The site on the bacterial toxin HicA asks a binder to handle two kinds of chemistry in a small space. Its mostly helical surface sets leucines, isoleucines and a tyrosine right beside glutamates and histidines, and covering greasy side chains there can cost their polar neighbours the water around them.

Target sequence: MNIDGLKNPKNVKFEDLLKICIHYFGKPRITGSHHIFKTPWKGDPRINIQKDGKMAKPYQVKMVLRALEKLEEKHGS

Starting nanobody sequence: EVQLVESGGGVVQPGGSLRLSCAASGFDFSYYSMSWVRQAPGKGPEWVSFIFFLGGLIRYADSVKGRFTISRDNSKNTLYLQMNSLRPEDTALYYCAKPKSALGTEFDLLSSQGTLVTVSS

Modelled complex:
């Protein structure tokens, strides 16, 4: 999916969100239904995603978008 | 197969304008920061501009600040460079470049032929 689709958190498939998270943060640690990703910072936003049927949970999508925005802010060239 | 196809180059007079396009295919364009790089005849490549994957962070070489504007349309998988107030020293072959990684720390310069911009009176 296009990365801009994360701005519509209720319409994000879990597999699409997983692909995006792997691309930016690498392989997750899997604990039960949770896919947990390391970030280069301490604390929030944290990246923990779970299925809700075939969809991602909207609040987790919002946290992923916050994390991507933080990557953009913190990244130098 | 990753493909980057540049277009919009041409011959213009000093002070003129051109808009370059870079059509991307074969990868998830919206996930990547993108750059414009140019190479003048007989010189090495010179970085021109950079735009982040969310489009919120934009950088320019000092030589083009205030004259060039980078932008992207993720729905069309297209990167743009609006070039205004062109000077003879802007004459070069222009390439778009995709980073090797999502965070844009290393860039692939394996784009196609580029698009030629000639600024001449």
């Amino acid at each position: 999916m296009n990365i801009d689709g994360l701005k519509n958190p209720k319409n994000v498939k879990f597999e699409d969100l997983l692909k995006i998270c792997i691309h930016y943060f690498g392989k997750p640690r899997i604990t039960g239904s949770h896919h947990i990703f390391k970030t280069p910072w301490k604390g929030d936003p944290r990246i923990n995603i779970q299925k809700d049927g075939k969809m991602a949970k909207p609040y987790q999508v919002k946290m992923v978008l916050r994390a991507l925005e933080k990557l953009e802010e913190k990244h130098g060239s | 197969e990753v493909q980057l196809v540049e277009s919009g180059g041409g011959v213009v007079q000093p002070g003129g304008s051109l808009r370059l396009s870079c059509a991307a295919s074969g990868f998830d364009f919206s996930y990547y920061s993108m750059s414009w790089v140019r190479q003048a005849p007989g010189k090495g490549p010179e970085w021109v501009s950079f735009i982040f994957f969310l489009g919120g962070l934009i950088r320019y070489a000092d030589s083009v600040k205030g004259r060039f504007t980078i932008s992207r349309d993720n729905s069309k998988n297209t990167l743009y460079l609006q070039m205004n107030s062109l000077r003879p020293e802007d004459t070069a072959l222009y390439y778009c470049a995709k980073p090797k990684s999502a965070l844009g720390t290393e860039f692939d310069l394996l784009s196609s032929q580029g698009t030629l911009v000639t600024v001449s009176s």

All structures and binding changes here were a model's predictions for each mutant, not measurements. Residues are numbered sequentially along each chain, not by an antibody scheme.

In the starting complex, binder residues 30 to 32 lay against the target's N-terminus and its H23 and Y24. Binder residues 52 to 54 met the target helix bearing L68 and E72, while binder L103 reached target L71 and H75.

The first mutant was Y31L. The binder's tyrosine had rested against target I3, I20 and H23 and hydrogen-bonded to the backbone of M1. Computed binding went up, and this mutant became the current lead. Leucine touched target I3, H23 and Y24 and kept an existing backbone hydrogen bond to Y24. Binder S30 took over the bond to M1, while binder N74 lost its backbone bond to target N2. A compact hydrophobic side chain probably fitted this patch better, with the neighbouring serine able to do the polar work.

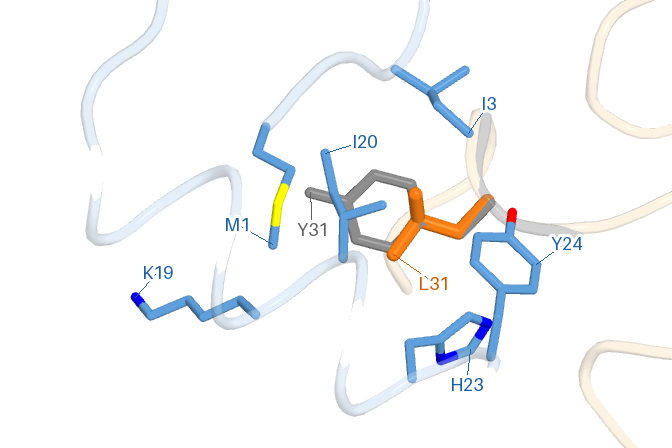
Y31L beside target M1, I3, I20, H23 and Y24, with the old side chain in gray, the new one in orange and target residues in blue. Dashes in these pictures mark polar contacts in a single prediction; the text counts only contacts that most of the models share.

T105I replaced a binder threonine that only grazed target H75. Computed binding stayed about level, and the substitution was not kept. Isoleucine found no lasting contact, so its added hydrophobic surface apparently had nothing to cover.

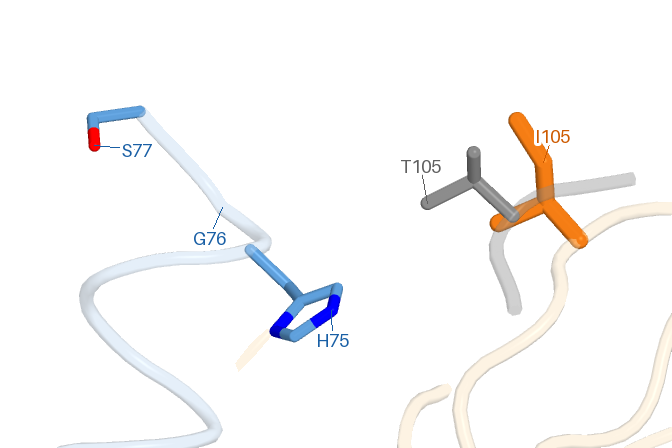
T105I with target H75, G76 and S77.

R59K exchanged one positive side chain for another where the binder's arginine brushed S77, the target's terminal residue. There was little change in computed binding, and arginine stayed. Lysine hydrogen-bonded to the backbone of target G76, while binder L54 lost its packing against target E72. The gain and loss may have cancelled, or both may have been minor.

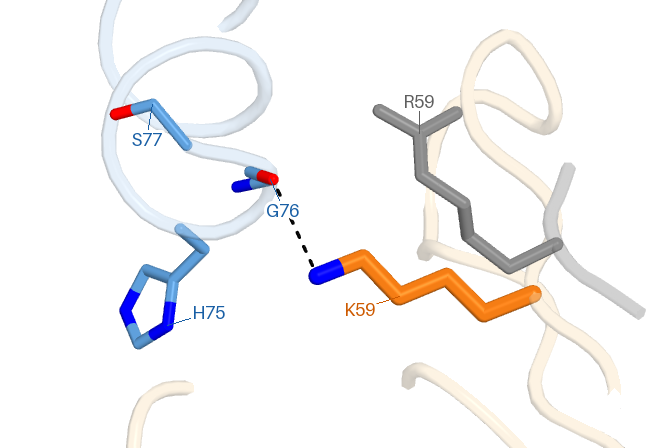
R59K with target H75, G76 and S77.

F52S removed a binder ring that lay against target E72 and H75. Computed binding rose, and the substitution joined Y31L in the current lead. Serine stayed in contact with E72 and hydrogen-bonded to it, and the backbone of binder L103 gained a bond to target H75. A small hydroxyl likely suited the glutamate better than a phenyl ring, which can screen a carboxylate from water but offers no good hydrogen bond in return.

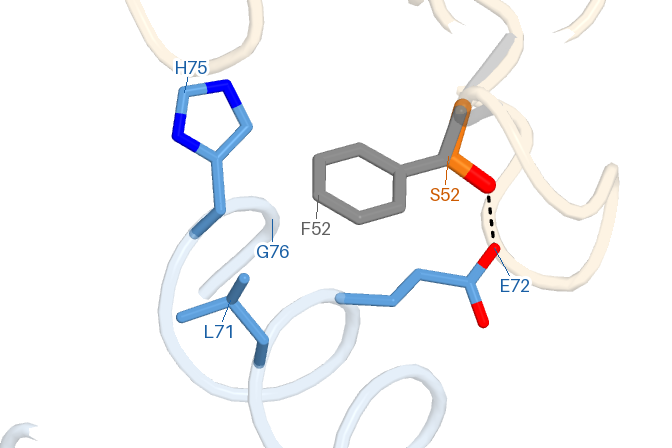
F52S with target L71, E72, H75 and G76.

Next door, F53V put a small branched side chain in place of a phenylalanine that contacted target Y24 and E72. Computed binding fell sharply, and the mutant was set aside. It could not be placed reliably on the target, so its contacts were unknown. Valine was presumably too short to span the two helices as the ring had.

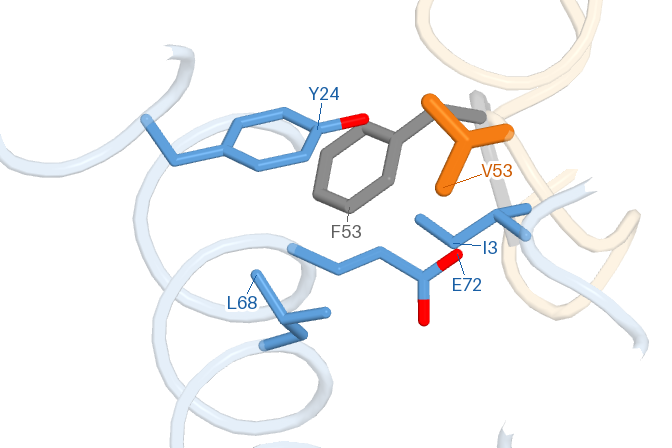
F53V laid onto the earlier design's pose, with target I3, Y24, L68 and E72.

F53W enlarged that same ring between target Y24 and E72. Computed binding was essentially unchanged, so phenylalanine remained. Tryptophan kept both contacts, reached target L71 and H75, and hydrogen-bonded to the backbone of L68. Binder L31 also gained a backbone bond to target H23, but binder L54 lost contact with target E69 and binder L103 lost its bond to H75. The site seemed to accept a larger aromatic group, at a cost to its neighbours that offset the gains.

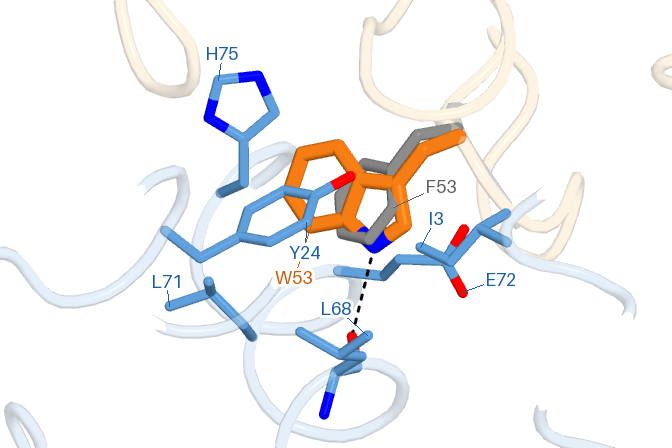
F53W with target Y24, L68, L71, E72 and H75.

L54G took away a binder side chain nestled among target I3, L65, L68, E69 and E72, at a position whose backbone also bonded to E72. Computed binding dropped steeply, and leucine was retained. No trustworthy bound arrangement emerged for the mutant. Glycine probably left the hydrophobic patch uncovered, and its flexibility may also have loosened the loop.

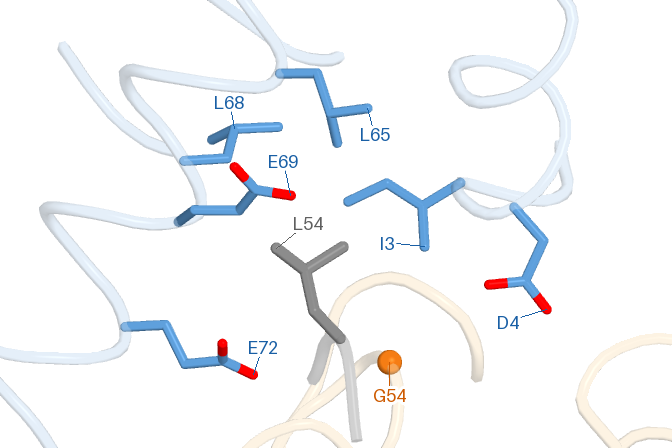
L54G laid onto the earlier design's pose, with target I3, L65, L68, E69 and E72.

L57Q introduced an amide where the binder's leucine had touched only target G76. Computed binding went up, making Y31L/F52S/L57Q the current lead. Glutamine kept the G76 contact and also lay against target E72 and E73. A neutral polar side chain plausibly made a better neighbour for these glutamates, although no specific hydrogen bond appeared.

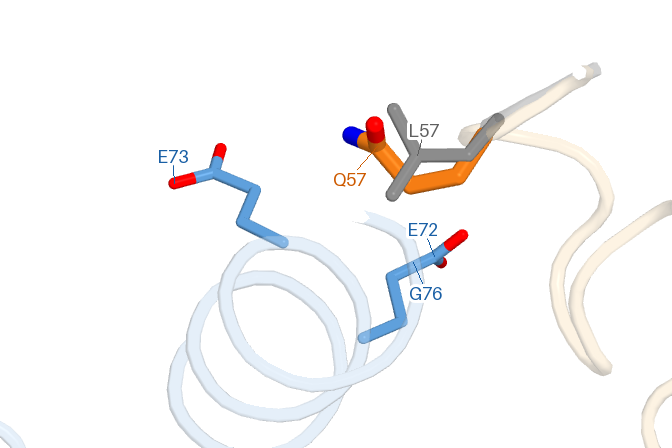
L57Q with target E72, E73 and G76.

S30N altered a binder serine that sat against target N2 and I3 and hydrogen-bonded to the backbones of M1 and I3. Computed binding went down a long way, and serine stayed. Asparagine preserved the packing and the bond to I3 but lost the one to M1. The short hydroxyl may have fitted this stretch of backbone unusually well, though one lost bond was a thin explanation for so large a fall.

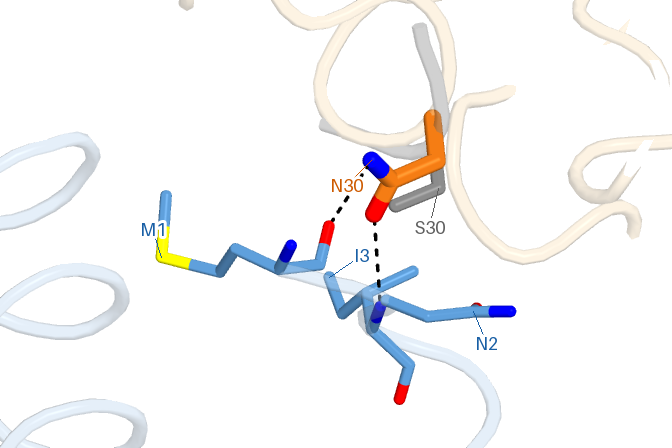
S30N with target M1, N2 and I3.

T105I was then tried in the current lead, where the binder's threonine still just skimmed target H75. Computed binding again held steady, and threonine was kept. As before, isoleucine made no persistent contact with the target.

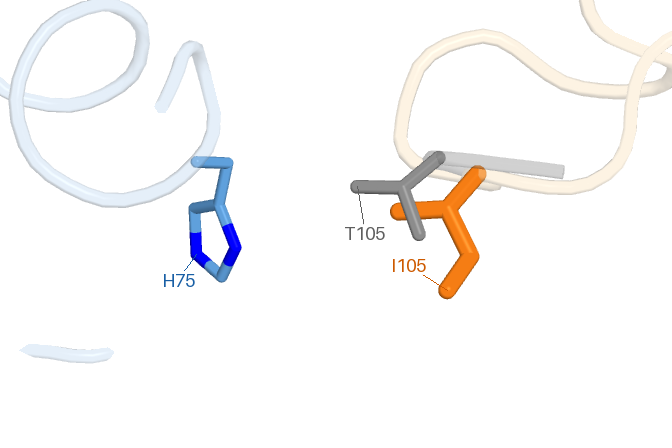
T105I with target H75.

F50M swapped a binder ring resting on target G76 for a flexible thioether. Computed binding hardly moved, and the current lead stood. Methionine made only glancing contact with G76, which suggested that close packing there contributed little.

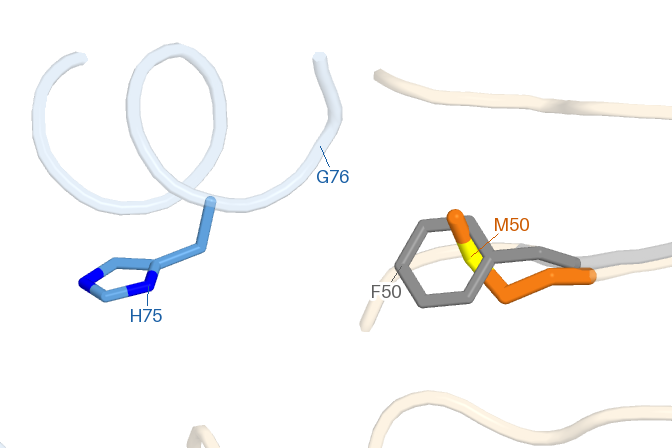
F50M with target H75 and G76.

S33E placed a negative charge at a binder position that had no stable contact with the target. The result was a large drop in computed binding, and the substitution was rejected. Glutamate only just reached target H75, and binder L103 gained packing against that histidine, so the contacts did not explain the loss. The carboxylate might have been poorly solvated, or repelled by the target's acidic helix.

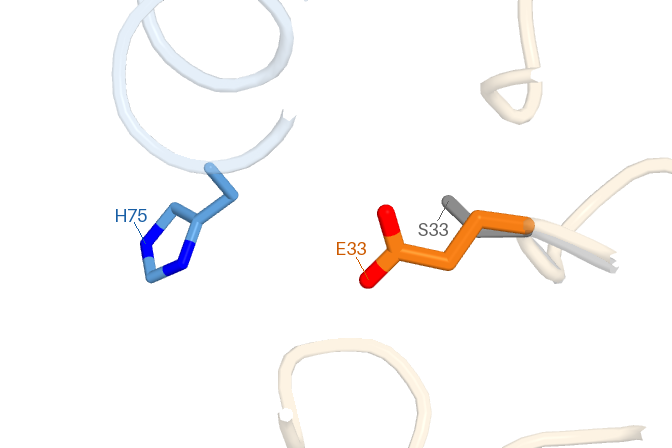
S33E with target H75.

G104D added a carboxylate to a binder glycine at the fringe of target H75. Computed binding remained about the same, and glycine was retained. Aspartate touched H75 just as lightly, while binder L103 again gained packing there. This position probably left the charge free to face water.

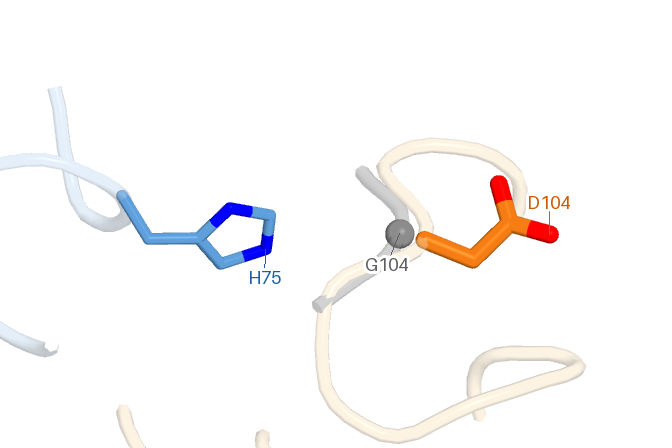
G104D with target H75.

F53R put a long, positive side chain in place of the binder ring, which now contacted target Y24, L68 and E72. Computed binding went far down, and phenylalanine stayed. The prediction gave no dependable placement for this mutant. Any attraction to E72 apparently could not replace aromatic packing against Y24 and L68, a reading consistent with the valine and tryptophan mutants.

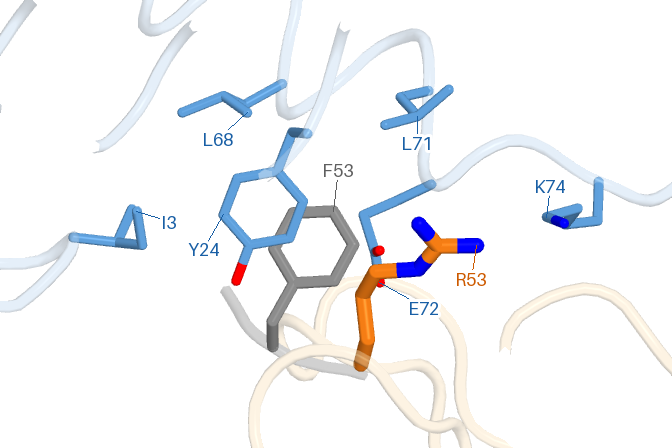
F53R laid onto the earlier design's pose, with target Y24, L68, L71, E72 and K74.

F50Y added a hydroxyl to the binder ring lying on target G76. It made no appreciable difference to computed binding and was not carried forward. Tyrosine kept the same contact, and its hydroxyl found no partner on the target. Together with methionine, it pointed to a position tolerant of different large, uncharged side chains.

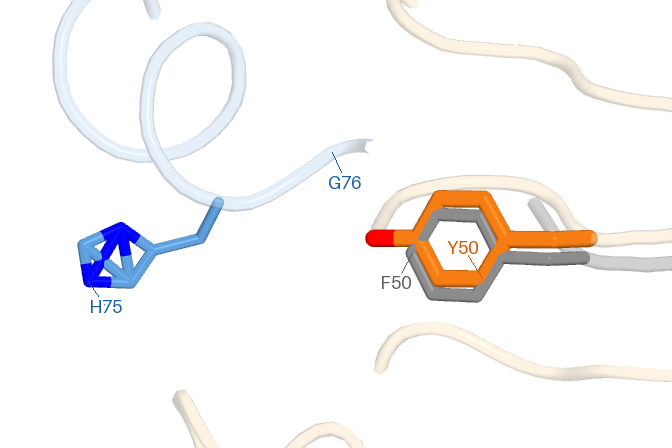
F50Y with target H75 and G76.

S52I replaced the binder serine that touched and hydrogen-bonded to target E72. Computed binding fell heavily, leaving the current lead in place. Isoleucine lay against target E72 and H75 without a hydrogen bond, much as phenylalanine had, and binder Q57 lost its contacts with E72 and E73. Nonpolar bulk here likely deprived the glutamate of a partner and displaced the nearby glutamine as well.

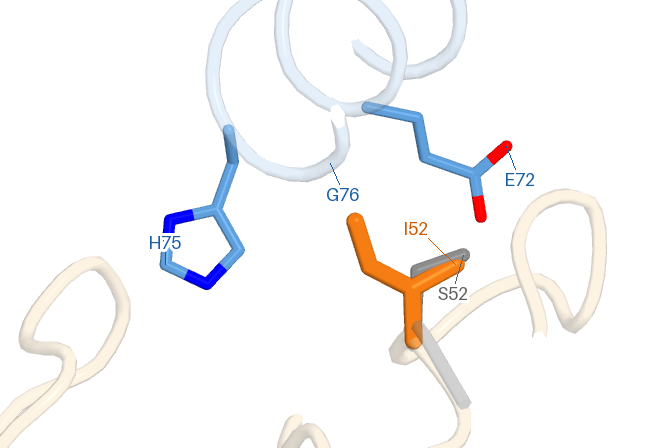
S52I with target E72, H75 and G76.

The best design of the series was Y31L/F52S/L57Q, with computed binding far above that of the start and a confidently predicted interface.

Final sequence: EVQLVESGGGVVQPGGSLRLSCAASGFDFSLYSMSWVRQAPGKGPEWVSFISFLGGQIRYADSVKGRFTISRDNSKNTLYLQMNSLRPEDTALYYCAKPKSALGTEFDLLSSQGTLVTVSS

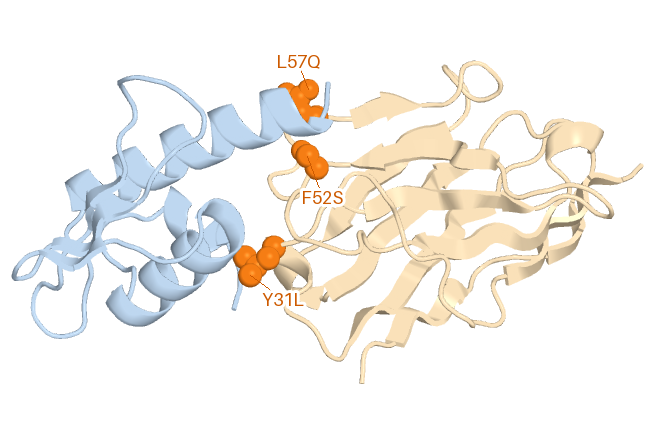
The whole final complex, with the target in pale blue, the binder in pale orange and the side chains that differ from the start as orange spheres.

The predictions favored a binder that matched each part of this site with its own chemistry. The hydrophobic part took leucine at binder position 31 against target I3, H23 and Y24, an aromatic ring at 53 reaching from Y24 to L68, and leucine at 54 over I3, L65 and L68. The acidic part took neutral polar side chains, with binder S52 bonding to target E72 and binder Q57 lying along E72 and E73. At the target's N-terminus, the preference was for serine at binder position 30, bonded to the backbones of M1 and I3.

Binder positions 50, 59, 104 and 105 tolerated the substitutions tried but offered no predicted gain. The predictions argued against a small or charged residue at 53, loss of the side chain at 54, hydrophobic bulk at 52, asparagine at 30 and glutamate at 33.